# Walking through mutations in a nanobody against RimP

The target is RimP, a ribosome maturation factor from Bacteroidales; the sequence used may represent a single domain.

Target sequence: MINREDMKKCAEQVLAGTGRLFLVDIEISKDNNIDITIESDKDSVTIDDCIWLSGVIGERFDRDMEDYELTVGSAGLDSPFKVPGQYAKAVGSMVEVKLKGGKKITGKLLQADEDGITLDYERLESAEGKKRKIRTEVTEKFGFETVNSVKYHISFE

The site combines helix, strand and loop residues with the chain's C-terminal tail. The binder is a 124-residue nanobody that meets it mainly through three variable loops, CDR1, CDR2 and CDR3.

Starting nanobody: QVQLQESGGGLVQAGGSLRLSCAASGRTSSIYLYGWFRQAPGKEREFVAAILTVNGSKYDADSVKGRFAISRDNAKNTVYLQMNSLKPEDTAVYYCAAEASSPSEDEPGDPAYWGQGTQVTVSS

All structures and binding effects here are computed, and none has been tested experimentally. Numbering is sequential along each chain, not an antibody scheme. Every variant mutates the current lead, the best nanobody so far.

## Val54 to Gln and Ala98 to Val

Val54 in CDR2 rests on target Gly92, while Ala98 in CDR3 grazes target Phe156. With both mutations introduced, the predicted verdict is essentially no change, and neither is kept. The new residues make the same contacts, although nanobody Tyr32 loses its hydrogen bond to the target's His153 backbone.

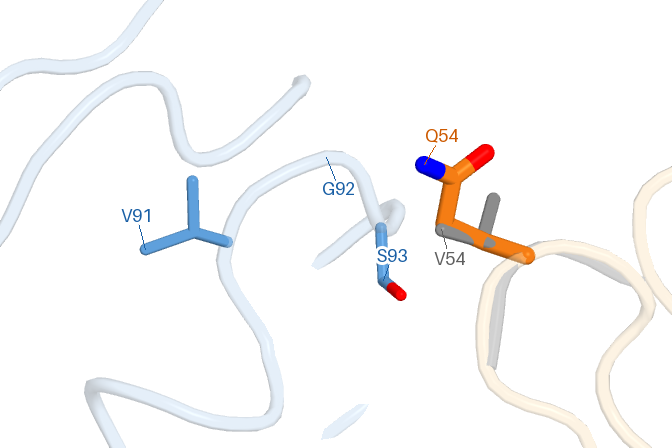
Val54 (gray) to Gln (orange), with target Val91, Gly92 and Ser93 in blue. In every panel, a dashed line is a polar contact in that particular model; the text goes by what most predictions agree on, which may be fewer bonds.

## Asn55 to Gln

Asn55 in CDR2 lies against target Lys89 and hydrogen-bonds to its backbone and to target Tyr152. The computed result for glutamine is much weaker binding. No reliable pose emerges. Since the amide is preserved, the extra methylene may push it out of register with its partners.

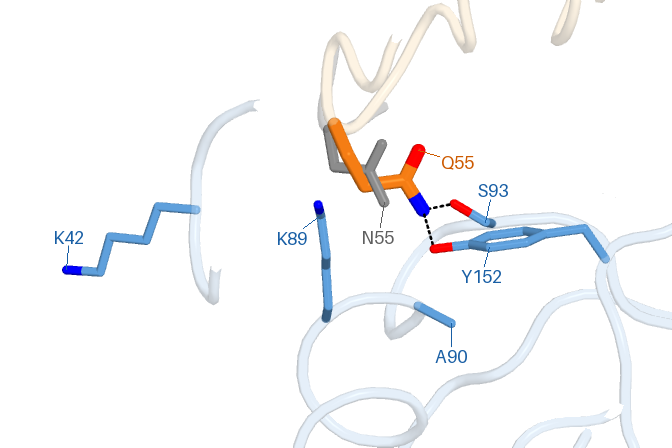
Asn55 to Gln, near target Lys89, Ser93 and Tyr152.

## Pro103 to Glu

Pro103 in CDR3 sits against target Met94 and Tyr121. The glutamate variant is expected to bind far less avidly than the current lead. Its placement is uncertain, but a flexible, charged residue plausibly sacrifices both loop rigidity and nonpolar contact.

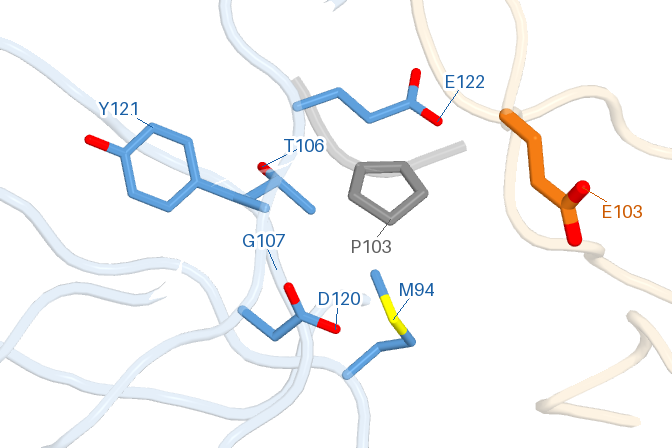
Pro103 to Glu, overlaid on the earlier design's pose, near target Met94 and Tyr121.

## Asp110 to Glu

Asp110 in CDR3 hydrogen-bonds to target His153. Judged against the current lead, the glutamate variant's modeled hold is neither firmer nor looser, so aspartate stays. Glu110 finds no stable partner, but a new backbone hydrogen bond between nanobody Pro103 and target Glu122 may compensate.

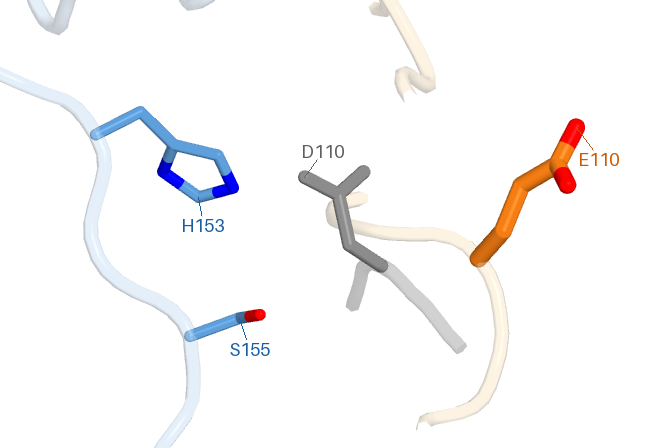
Asp110 to Glu, beside target His153 and Ser155.

## Tyr59 to Ser

Tyr59 in CDR2 leans on the target loop at Gly76 and Leu77. Computationally, the serine variant binds more favorably, and it becomes the current lead. Ser59 still touches target Leu77, while nanobody Tyr32 loses its bond to the target's His153 backbone. No added contact explains the gain; perhaps the ring crowds the loop.

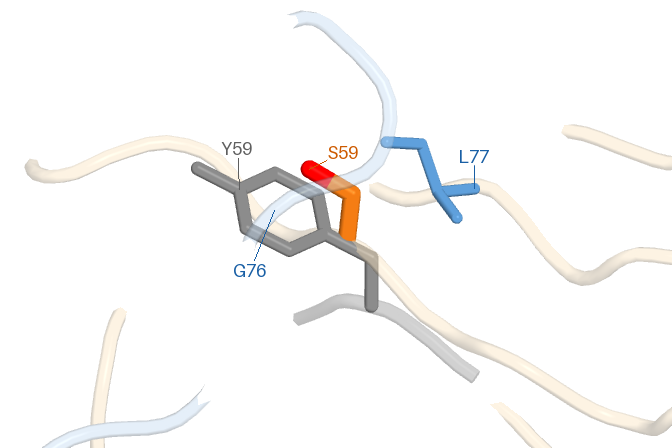
Tyr59 to Ser, beside target Gly76 and Leu77.

## Ser57 to Arg

Ser57 in CDR2 hydrogen-bonds to target Lys89. If arginine is introduced, the predicted verdict is severe impairment. The model cannot settle on a pose. A long, positive side chain may be both too large and repelled by that lysine.

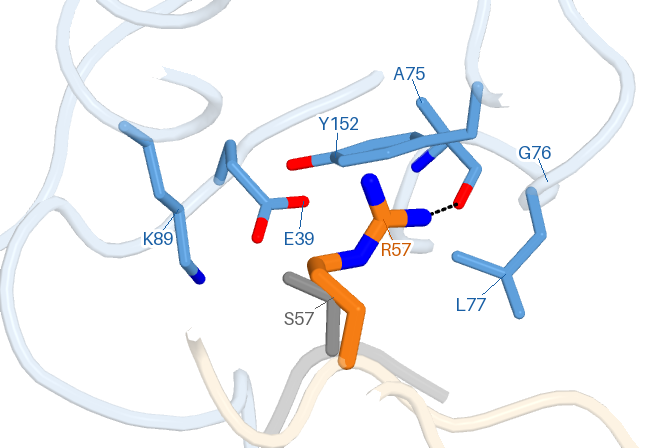
Ser57 to Arg, near target Glu39, Lys89 and Tyr152.

## Ala98 to Trp and Ser102 to Val

In CDR3, Ala98 and Ser102 only brush target Phe156 and Met94, respectively. The calculation gives tighter binding, and both mutations join the current lead.

Their own contacts stay marginal, but hydrogen bonds appear elsewhere: nanobody Tyr32, Asn55 and Ser57 reach the target's Met94 backbone, Ser93 and Tyr152, respectively. Meanwhile, Tyr32 leaves target His153 and nanobody Val54 leaves target Gly92. The benefit looks indirect, and this variant cannot assign it to either mutation.

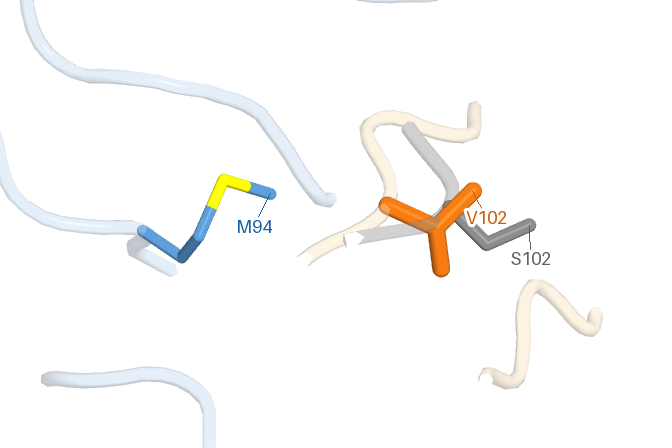
Ser102 to Val, beside target Met94.

## Trp98 to Ala and Pro108 to Leu

Trp98 skims target Phe156, and Pro108, also in CDR3, has no consistent target contact. This variant is predicted to bind less avidly than the current lead. Leu108 reaches target Arg135, but the nanobody's recently gained hydrogen bonds give way to the earlier contacts. That reversal suggests tryptophan supports the newer arrangement, though leucine could contribute to the loss.

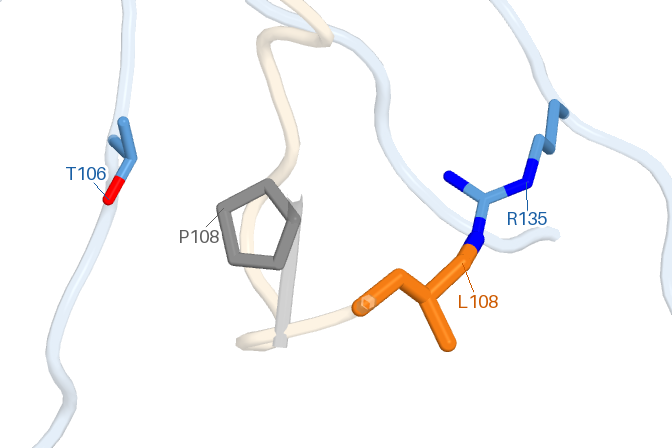
Pro108 to Leu, near target Thr106 and Arg135.

## Ser59 to Tyr

In the current lead, Ser59 touches target Gly76 and Leu77. By comparison, the tyrosine variant's modeled hold is far looser. Tyr59 meets the same residues, while nanobody Ala112 loses contact with target Phe156. Bulk here may shift how the nanobody sits.

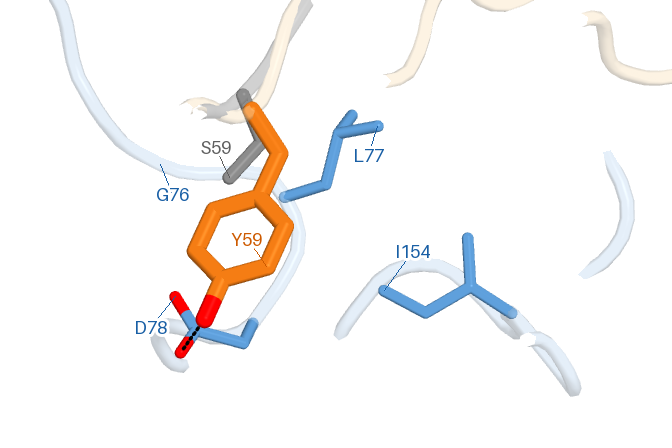
Ser59 to Tyr, near target Gly76, Leu77 and Asp78.

## Ser57 to Leu

Ser57 now hydrogen-bonds to target Lys89 and Tyr152 and nestles against the latter. Computationally, the leucine variant compares very unfavorably with the current lead. Leu57 contacts target Glu39, Leu77 and Tyr152, but its side chain cannot hydrogen-bond, and nanobody Asn55 loses its bond to target Ser93. Extra packing apparently cannot replace this polar network.

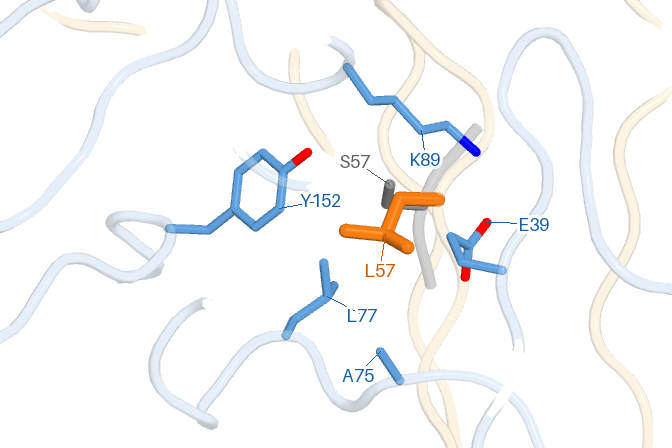
Ser57 to Leu, among target Glu39, Leu77, Lys89 and Tyr152.

## Ala50 to Ile

Ala50 in CDR2 lies against target Phe156. With isoleucine introduced, the predicted verdict is impairment. Ile50 additionally reaches target Leu77 and Ile154, and nanobody Tyr32 regains its bond to the target's His153 backbone, but nanobody Ser59 loses target Gly76. The branched side chain may overfill the space despite its suitable chemistry.

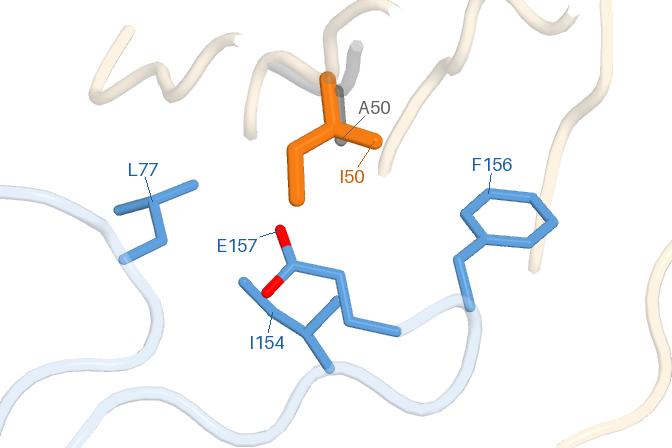
Ala50 to Ile, near target Leu77, Ile154 and Phe156.

## Ser59 to Tyr and Ser104 to Asp

Ser59 contacts target Gly76 and Leu77. Ser104 in CDR3 pairs its backbone with that of target Thr106 and hydrogen-bonds to target Arg135. Computed binding for the double mutation is much weaker, with no dependable pose. Tyr59 alone could account for that, so the effect of Asp104 remains unknown.

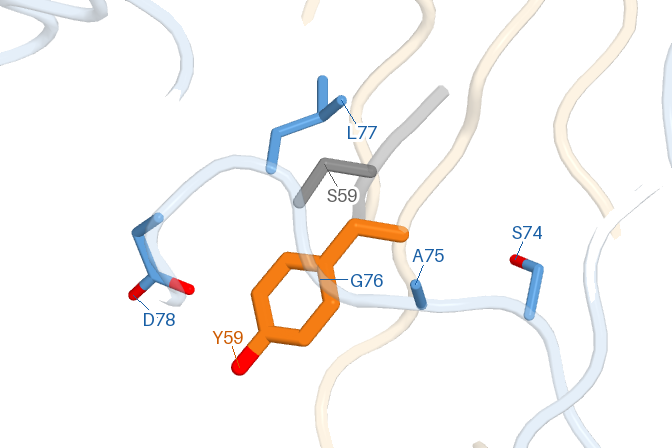
Ser59 to Tyr, alongside target residues Ser74 through Asp78.

## Tyr32 to Arg

Tyr32 in CDR1 rests on target Met94 and hydrogen-bonds to its backbone. The arginine variant is expected to bind less avidly than the current lead. Arg32 bonds to the target's His153 backbone instead. Aromatic rings pack well against methionine, so losing that pairing probably outweighs the replacement bond.

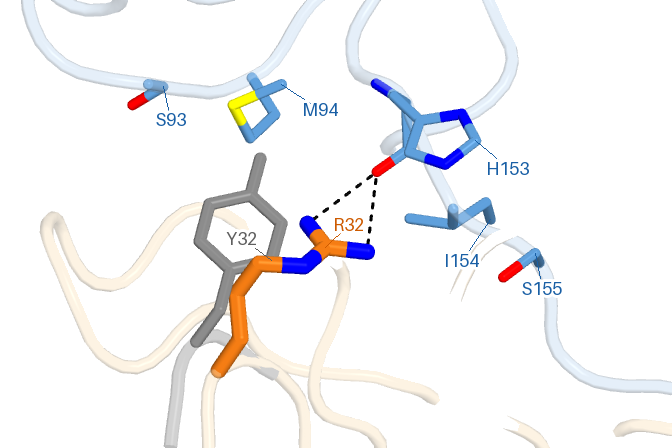
Tyr32 to Arg, near target Met94 and His153.

## Glu99 to Thr

Glu99 in CDR3 hydrogen-bonds to the side chain and backbone of target Ser155 and presses against it and target Phe156. The threonine variant's modeled hold is firmer, making it the current lead.

Thr99 hardly reaches Ser155. However, nanobody Asp110 now engages target His153 and Ser155, and nanobody Leu52 gains target Ile154, although contacts with target Ser93 and Gly76 lapse. Removing a charge may ease the cost of shedding water or reduce repulsion with Asp110.

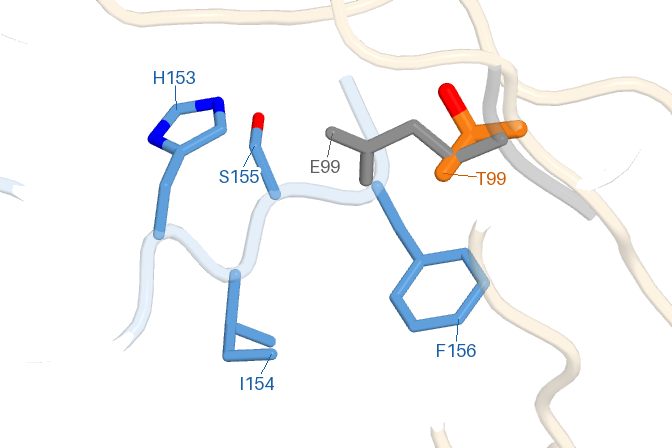
Glu99 to Thr, beside target His153, Ser155 and Phe156.

## Trp98 to Ala

Trp98 still makes only glancing contact with target Phe156. Computationally, the alanine variant binds less favorably than the current lead. Ala98 is equally peripheral, and nanobody Thr99 gains a bond to the target's Ser155 backbone. Yet hydrogen bonds to the backbones of target Met94 and Leu77 disappear, as does nanobody Leu52's contact with target Ile154. This isolates a contribution from tryptophan, probably through bracing the binding loops.

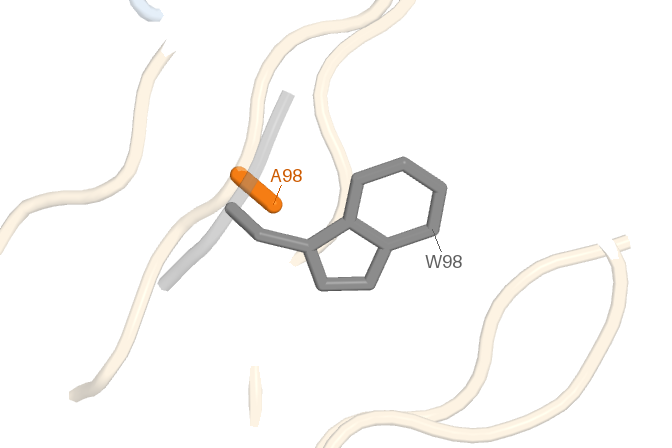
Trp98 to Ala, with no target residue near enough to draw.

## Ser57 to Leu and Pro108 to Leu

Ser57 bonds to target Lys89 and Tyr152, while Pro108 lacks a regular target partner. If both leucines are introduced, the predicted verdict is severe impairment. Leu57 touches target Leu77, Lys89 and Tyr152, and Leu108 finds no lasting contact. Nanobody Asn55 and Ser59 also lose bonds to the target backbone, pointing to disruption around position 57.

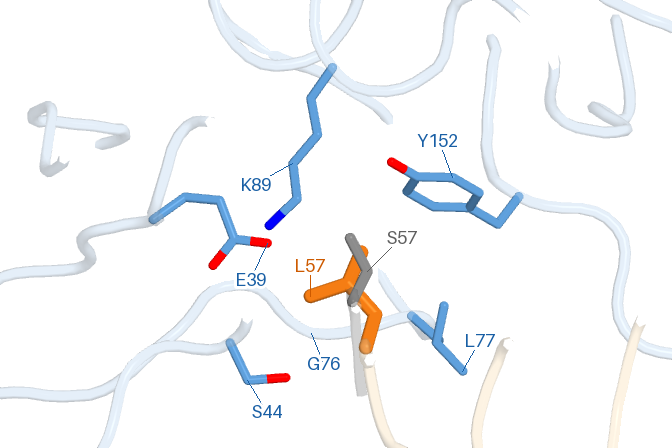
Ser57 to Leu, near target Leu77, Lys89 and Tyr152.

## Ser59 to Tyr in the Thr99 background

Ser59 now both touches target Leu77 and hydrogen-bonds to its backbone. The tyrosine variant is predicted to bind far less avidly than the current lead. Tyr59 keeps the contact but not the bond, and nanobody Ser57 separates from target Tyr152. Gains elsewhere, including a salt bridge from nanobody Asp106 to target Arg135, apparently cannot offset a poorer CDR2 fit.

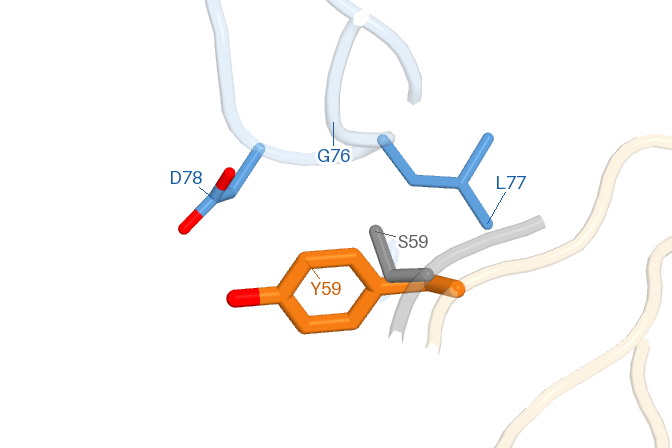
Ser59 to Tyr, beside target Gly76, Leu77 and Asp78.

## The resulting design and what RimP favors

The best design carries Tyr59 to Ser, Ala98 to Trp, Glu99 to Thr and Ser102 to Val. It is predicted to bind far better than the starting nanobody, with moderate confidence in the modeled interface.

Final nanobody: QVQLQESGGGLVQAGGSLRLSCAASGRTSSIYLYGWFRQAPGKEREFVAAILTVNGSKSDADSVKGRFAISRDNAKNTVYLQMNSLKPEDTAVYYCAWTASVPSEDEPGDPAYWGQGTQVTVSS

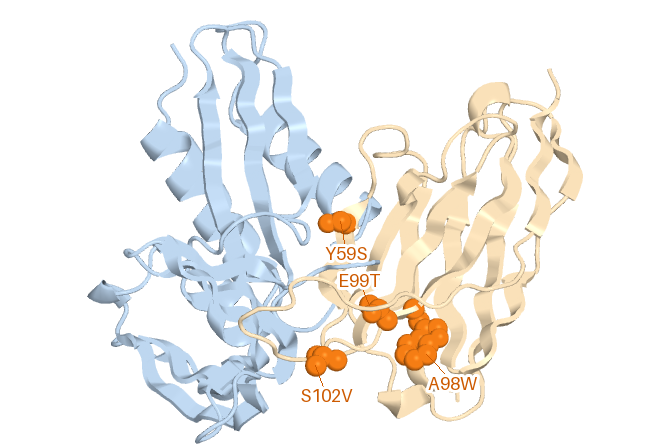
The final complex, with RimP pale blue, the nanobody pale orange and side chains that differ from the start as orange spheres.

The predictions favor a nonpolar surface for RimP's tail. Nanobody Leu33, Phe37, Ala50, Ala97 and Ala112 meet target Phe156, while nanobody Leu52 spans target Leu77, Tyr152 and Ile154. Beside this surface, they favor short, polar CDR2 side chains: Asn55 and Ser57 for target Lys89 and Tyr152, and Ser59 for the target's Leu77 backbone.

Elsewhere on the nanobody, the models prefer aromatic Tyr32 against target Met94, bulky Trp98 as a likely support, and small, neutral Thr99, with Asp110 engaging the tail. Val102 is never tested alone, so its value is unresolved.

The predictions argue against enlarging nanobody positions 50, 55, 57 and 59, or replacing Tyr32 with arginine or Pro103 with glutamate. At this site, a side chain that touches more of the target can still lower predicted affinity, so follow what happens to its neighbors too.